# Side-chain changes in a minibinder against a peptidase A2 domain-containing protein

The target was a peptidase A2 domain-containing protein from Katanobacteria.

Target sequence: MCAVVIDYRLDRFVDKLGREALVYVPIIDLVLHANHKYSPGLACYLDTGAHYNVFPEEVALASFGMSQKSISKGLELPILGVGGCSATAYGFDVEIIHPYFKFMSKIYFLKNQPFPLLGRVGFMDHFDKITLNEKDKKLELVI

Starting minibinder: SKEFEKAKEDFKEIVRDVLKELPDYVLIKFTAPSNEDIYWFTATFRNRKTGEELYLLEVIIKEEQ

Predicted structure:
């Protein structure tokens, strides 16, 4: 049984009033591999409230040589956002790569998604245990 | 491998350059794990006056094993 420990990253948020706040958050750098291409390192947010991995469509456009037309051929996933707005995300099989783990998963690309989000199905369900240690600001992933 | 050690040394030089150019920052973390496909180098710097952090990541893709 192997455990990976990832320190939280200090992230800057700007609130609705334009004020900056610095918060330690569980961000995991990942590389995606698909269509014989590799993404750059992507700062991905661990989101226990997300059912699936949902990434900005720009990742597919910039990293995998895809077009908006080819993205729309992916597996459809309707997304109901806050406030009842709906959109469709499009899913593709990609290899998720980290120094300590590597696996195939589904990534859904969504127009206007601001950050890569790592969800329960396709990321968290790969691990036996996930610990958010808020006191020590550490994420533990047990494989 | 000699390729890994060369890449690691190149990244260390970038880290040294950052510290020279940003004297308020100190290095607080350095990692250089690798896997069979990718070399992965990180460095975290902290501004000793403000507490702000700077994070560097360099990923090198190995095309052949």
């Amino acid at each position: 049984m192997c455990a990976v420990v990832i320190d939280y990253r200090l992230d800057r948020f700007v609130d609705k009033l334009g004020r900056e706040a610095l918060v330690y958050v569980p961000i995991i750098d990942l590389v995606l591999h698909a269509n014989h291409k590799y993404s750059p390192g992507l700062a991905c947010y661990l989101d226990t409230g997300a059912h699936y991995n949902v990434f900005p469509e720009e990742v597919a456009l910039a990293s995998f040589g895809m077009s908006q037309k080819s993205i729309s051929k992916g597996l459809e996933l309707p997304i109901l956002g806050v406030g009842g707005c709906s959109a469709t995300a499009y899913g593709f099989d990609v290899e998720i790569i980290h120094p300590y783990f590597k696996f195939m998963s589904k990534i859904y690309f969504l127009k206007n998604q601001p950050f890569p989000l790592l969800g329960r199905v396709g990321f968290m369900d790969h691990f036996d245990k996930i610990t958010l240690n808020e006191k020590d600001k550490k994420l533990e992933l047990v494989i | 491998s000699k390729e890994f050690e060369k890449a690691k040394e190149d990244f260390k030089e970038i880290v040294r350059d950052v510290l020279k150019e940003l004297p308020d920052y100190v290095l607080i973390k350095f990692t250089a794990p690798s896997n069979e496909d990718i070399y992965w180098f990180t460095a975290t710097f902290r501004n000793r006056k403000t507490g702000e952090e700077l994070y560097l990541l360099e990923v090198i893709i190995k095309e052949e094993q």

All structures, and all verdicts on whether a change strengthened, weakened or maintained binding, came from computation rather than measurement.

## Trial 1: Ile61Leu

Ile61Leu was predicted to bind about as well as the starting design, which remained the reference, the best design so far. On the binder's third strand, both isomers lay against target Tyr38, suggesting that either hydrophobic shape suited the ring. Binder Ile38 lost touch with target Ile97 at no evident net cost.

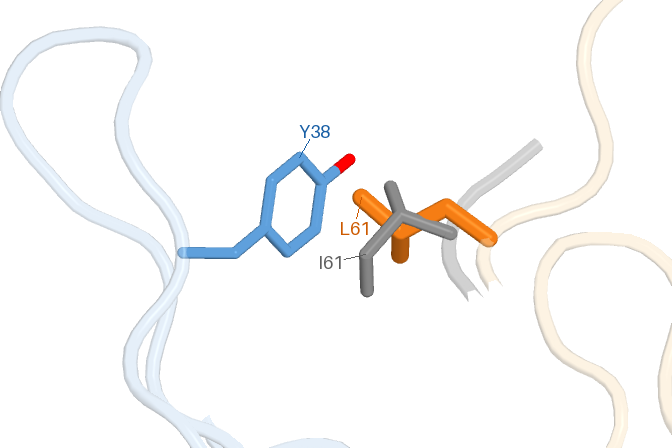
Ile61Leu near target Tyr38, with the old side chain gray, the new one orange and target residues blue. In every panel, a dashed line is a polar contact in that particular model; a bond that most other predictions lack is treated as absent in the text.

## Trial 2: Val59Lys

Val59Lys was predicted to bind far worse and was dropped. Val59, also on the third strand, had rested against target Val31. With lysine, the complex could not be modelled reliably. A charged group was probably costly to accommodate at this nonpolar contact.

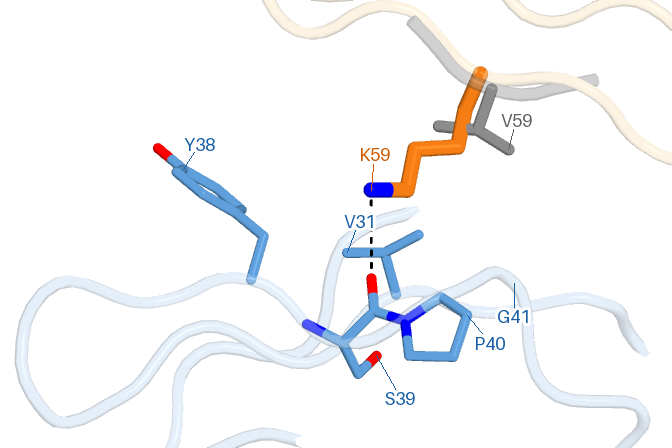
Val59Lys with target Val31, Tyr38, Ser39, Pro40 and Gly41.

## Trial 3: Arg46Ile

Arg46Ile left predicted binding essentially unchanged, and the reference stood. Arg46, on the binder's second strand, only grazed target Tyr24, and isoleucine made no consistent contact. There was apparently little to lose here.

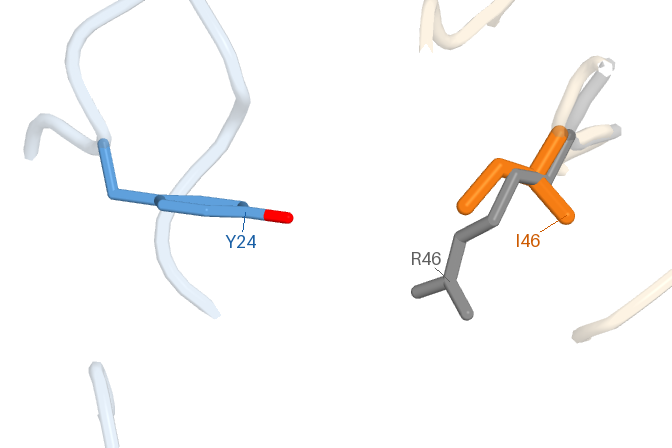
Arg46Ile beside target Tyr24.

## Trial 4: Ile38Lys/Ile61Val

With Ile38Lys/Ile61Val, predicted binding fell sharply, so neither change was kept. Ile38, on the second strand, had touched target Ile97, and Ile61 had touched target Tyr38. The variant gave no dependable bound structure. Placing a charge at one hydrophobic contact or shortening the side chain at the other could each have hurt.

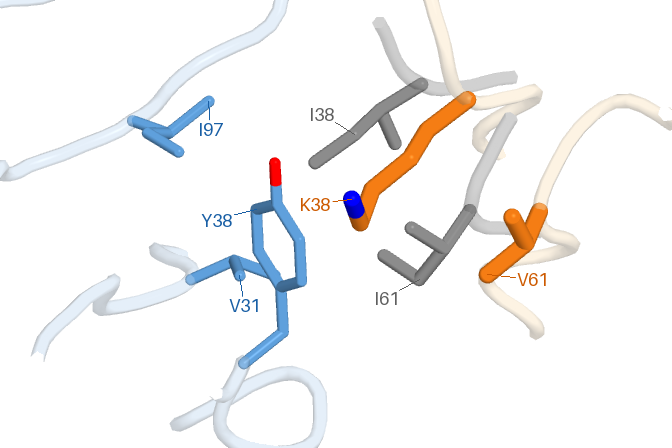
Ile38Lys/Ile61Val with target Val31, Tyr38 and Ile97.

## Trial 5: Glu52Ile/Leu57Phe

Glu52Ile/Leu57Phe was predicted to bind worse and was set aside. Both positions lay on the third strand. Glu52 had formed a salt bridge with target Arg12, whereas isoleucine only brushed Arg12 and Leu22. Phe57 met target Asp29 and Gly41 as leucine had, and binder Trp40 gained contact with target Ile97. The larger ring may have fitted poorly, but its effect could not be separated from that of Ile52.

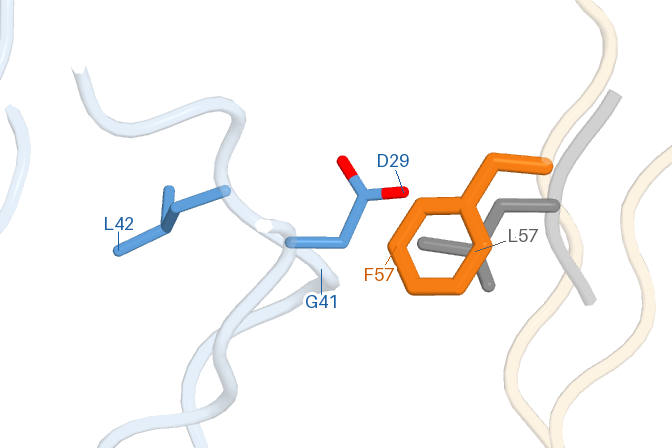
Leu57Phe with target Asp29, Gly41 and Leu42.

## Trial 6: Glu52Trp

Glu52Trp made little difference to predicted binding and was not adopted. Tryptophan lay against target Arg12 in place of the salt bridge, and binder Arg46 gained a hydrogen bond to target Tyr24. Either the new contacts compensated, or the bridge had been worth little.

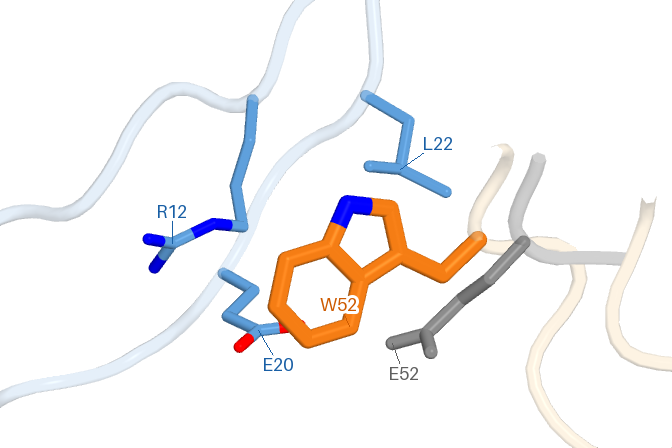
Glu52Trp with target Arg12, Glu20 and Leu22.

## Trial 7: Ser34Gly/Leu54Ile

Ser34Gly/Leu54Ile was predicted to bind better and became the reference. Neither position 34, on the first strand, nor position 54, on the third, engaged the target consistently before or after. Elsewhere, binder Glu63 came to rest on target Tyr38, while binder Asp37 lost its salt bridge to target Lys102.

These contacts did not explain the gain. Glycine allows more backbone conformations and isoleucine favors strands, so either change might have acted through the binder's own shape.

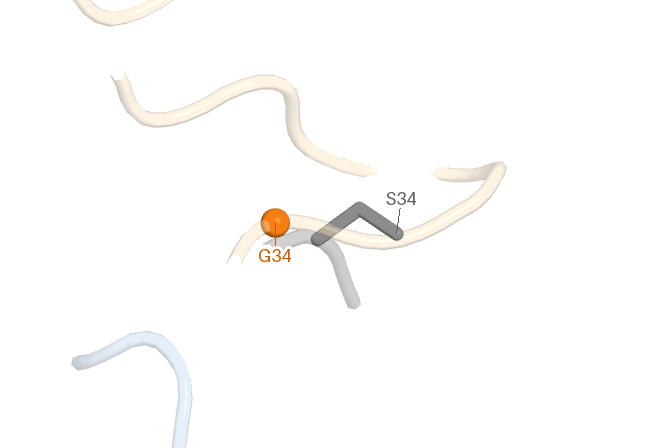
Ser34Gly, with no target residue near enough to be drawn.

## Trial 8: Lys29Arg

Predicted binding held level with Lys29Arg, so lysine stayed. At this first-strand position, arginine preserved the salt bridge to target Asp7 and also nestled against that residue, while binder Glu63 left target Tyr38. Either positive side chain seemed an adequate partner for the aspartate.

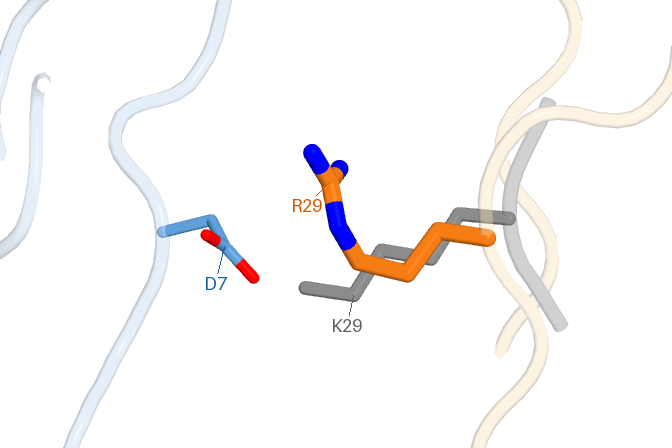
Lys29Arg beside target Asp7.

## Trial 9: Trp40Ile/Tyr55Glu

Trp40Ile/Tyr55Glu was predicted to bind much worse and was discarded. Trp40, on the second strand, had covered target Asp29, Leu30, Val31, His98 and Pro99. Tyr55, on the third, had both leaned on and hydrogen-bonded to target Arg9 and Asp29.

No trustworthy arrangement emerged for the variant. Glutamate might have been repelled by Asp29, and the short, branched isoleucine might have fitted its patch badly. The pair did not reveal which mattered more.

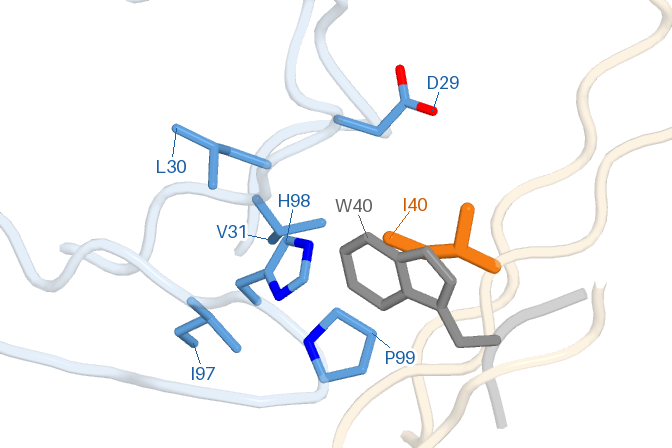
Trp40Ile with target Asp29, Leu30, Val31, Ile97, His98 and Pro99.

## Trial 10: Glu52Ala

Glu52Ala was predicted to bind much like the reference, which was retained. Alanine made no lasting target contact, giving up the salt bridge to target Arg12 but also removing a negative charge near target Glu20. Attraction and repulsion may have roughly cancelled. The tolerance for both alanine and tryptophan here made Leu57Phe the likelier, though unproven, problem in trial 5.

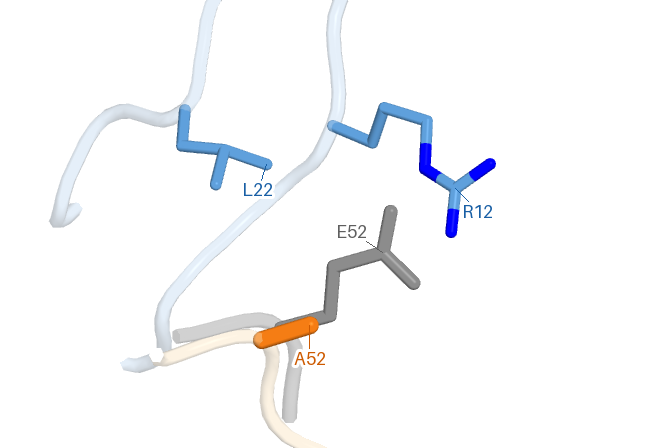
Glu52Ala with target Arg12 and Leu22.

## Trial 11: Pro33Val

Pro33Val improved predicted binding and was carried into the new reference. Like proline, valine sat on the first strand against target Pro99 and Tyr100. The differences lay nearby: binder Asn35 gained a hydrogen bond to the Pro99 backbone, binder Ile38 reached Pro99, and binder Asp37 recovered its salt bridge to target Lys102. The contact between binder Glu63 and target Tyr38 disappeared.

Proline restricts the backbone and lacks an amide hydrogen, whereas valine suits strands well. The exchange plausibly let this segment settle against the target loop while keeping a compact hydrophobic contact.

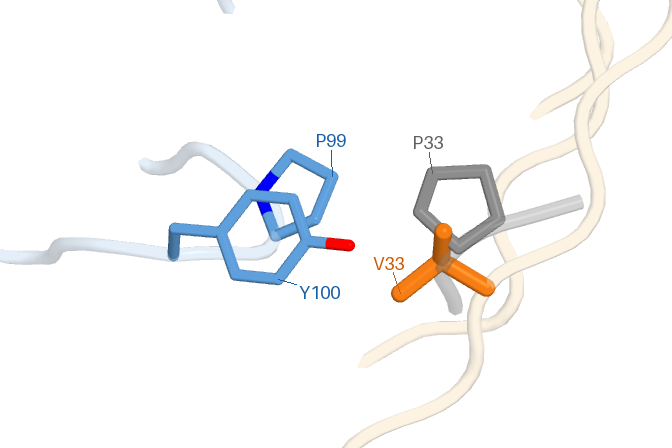
Pro33Val with target Pro99 and Tyr100.

## Trial 12: Glu53Lys/Tyr55His

Glu53Lys/Tyr55His was predicted to bind far worse, and the reference was kept. On the third strand, Glu53 had touched target Leu10 and hydrogen-bonded to target Tyr24, and lysine did neither. Tyr55, in this reference, lay against target Arg9 and hydrogen-bonded to the Leu10 backbone. Histidine still touched Arg9 but bonded to Arg9 and Asp29 instead.

Binder Trp40 also lost target Leu30 and Val31, while binder Glu36 gained a salt bridge to target Lys102. The new polar contacts apparently could not offset the losses, though neither change could be blamed alone.

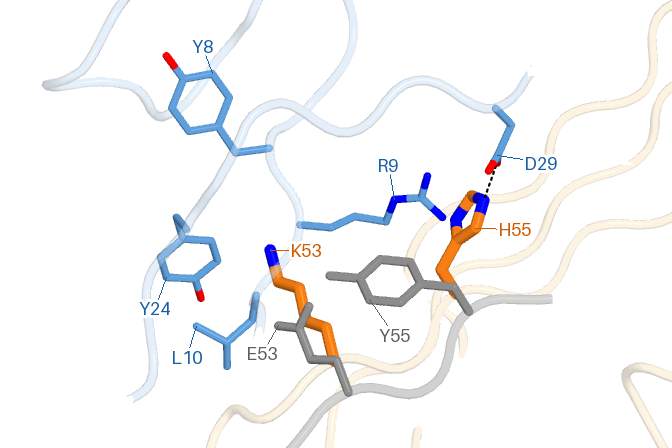
Glu53Lys/Tyr55His with target Tyr8, Arg9, Leu10, Tyr24 and Asp29.

## Trial 13: Val33Met/Glu52Trp

Val33Met/Glu52Trp weakened predicted binding and was not retained. Methionine still touched target Pro99 and Tyr100, and tryptophan again lay against target Arg12 in place of the salt bridge. Because Glu52Trp alone had been neutral in an earlier reference, suspicion fell on Met33. Its long, flexible side chain may have supported the strand less well than valine.

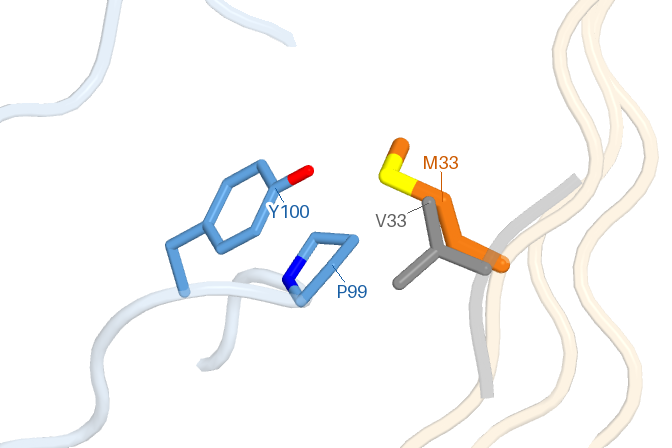
Val33Met with target Pro99 and Tyr100.

## Trial 14: Arg48Lys

Arg48Lys had no appreciable effect on predicted binding, and arginine was kept. Neither side chain engaged the target persistently from this binder loop, so a swap that preserved the charge presumably had little to disturb.

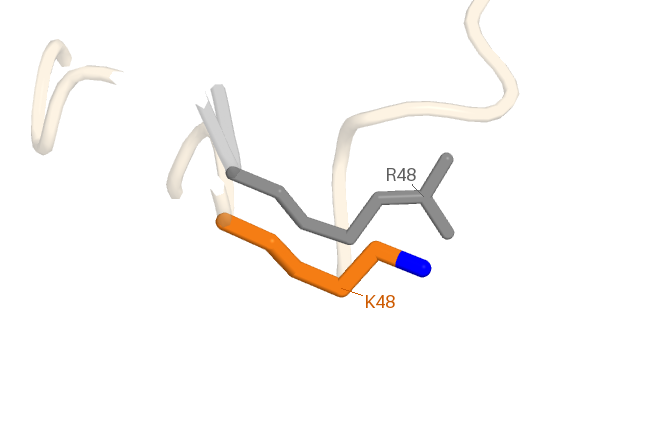
Arg48Lys, with no target residue close enough to be shown.

## Trial 15: Asp37Asn/Tyr55Gln

Asp37Asn/Tyr55Gln was predicted to bind much worse and was rejected. Neutral asparagine, in a binder loop, lost the salt bridge to target Lys102. Gln55 hydrogen-bonded to target Asp29 but gave up tyrosine's contacts with Arg9 and the Leu10 backbone. Binder Ile38 also parted from target Ile97 and Pro99.

The Asp37 bridge had vanished in trial 7 despite a predicted gain, which pointed toward the missing tyrosine as the larger problem. Tyr55 was never changed alone, however, so this remained an inference.

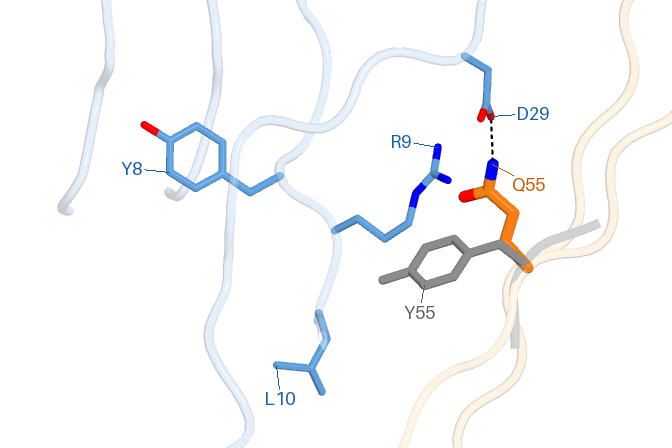
Tyr55Gln with target Tyr8, Arg9, Leu10 and Asp29.

## Trial 16: Trp40Met

Trp40Met was predicted to bind better and took over as the reference. Methionine kept tryptophan's contacts with target Asp29, His98 and Pro99 but not those with Leu30 and Val31. Binder Ile38 now reached Val31, binder Lys29 drew against target Asp7, and binder Arg46 hydrogen-bonded to target Tyr24.

A slimmer, flexible hydrophobic side chain may have allowed its neighbors to fit more snugly. The residue that touched more of the target was not the one the predictions preferred.

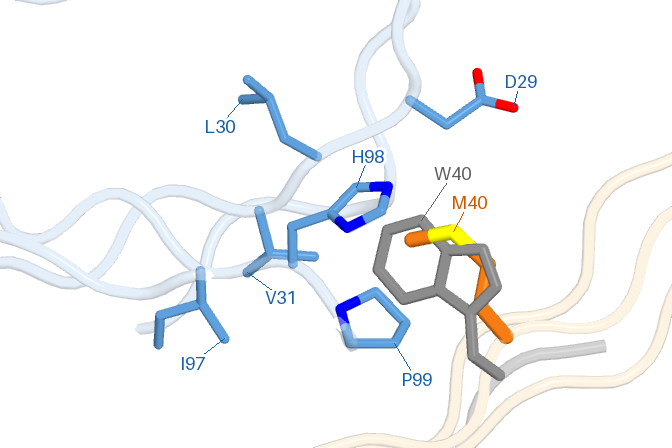
Trp40Met with target Asp29, Leu30, Val31, Ile97, His98 and Pro99.

## Trial 17: Ile38Arg

Ile38Arg caused a large drop in predicted binding and was not kept. Isoleucine had rested against target Val31, Ile97 and Pro99. Arginine retained Ile97 and hydrogen-bonded to the backbone of target His98, but it lost Val31 and Pro99 and pressed its positive charge close to target Lys102. Binder Asp37 lost its salt bridge to that lysine. Poorer hydrophobic contact and charge repulsion probably both contributed, which also made Ile38Lys a plausible liability in trial 4.

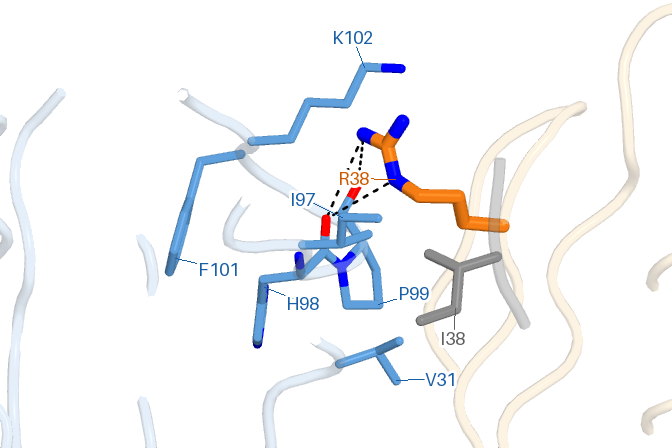
Ile38Arg with target Val31, Ile97, His98, Pro99, Phe101 and Lys102.

## The final design and what the target wants

The best design overall was the reference from trial 16, carrying Pro33Val/Ser34Gly/Trp40Met/Leu54Ile. It was predicted to bind far better than the starting design, with a confidently modelled interface.

Final sequence: SKEFEKAKEDFKEIVRDVLKELPDYVLIKFTAVGNEDIYMFTATFRNRKTGEEIYLLEVIIKEEQ

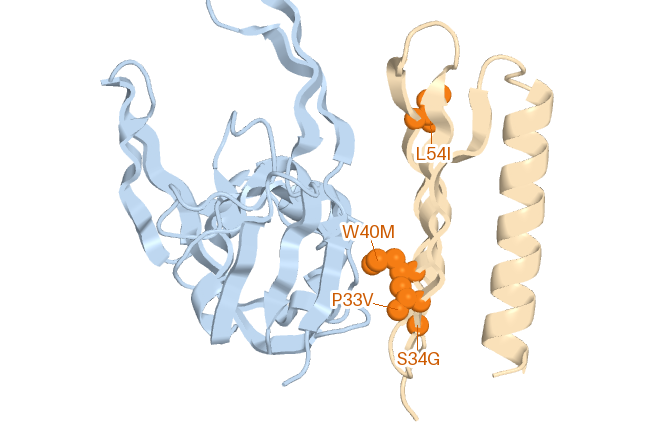
The final complex, with the target pale blue, the binder pale orange and side chains that differ from the start as orange spheres.

The predictions favored hydrophobic side chains of moderate size against the target's Val31, Tyr38 and Ile97 to Tyr100. On the binder, that meant valine at 33, isoleucine at 38, methionine at 40, and isoleucine or leucine at 61. They also supported keeping Leu57 and Val59, although Val59 was not among the final contacts. Gly34 and Ile54 were favored as a pair, for reasons the contacts left unclear.

Among polar residues, the predictions favored keeping binder Tyr55 against target Arg9 and Asp29, and Glu53 against target Leu10 and Tyr24, though both were only changed in pairs. Either lysine or arginine at 29 suited target Asp7. Binder Asn35 and Asp37 added bonds to target Pro99 and Lys102, while positions 46, 48 and 52 tolerated the single changes tried.

The predictions argued most clearly against positive charge at binder positions 38 and 59, and more tentatively against replacing Tyr55 with a smaller polar residue or adding bulk at 33 or 57.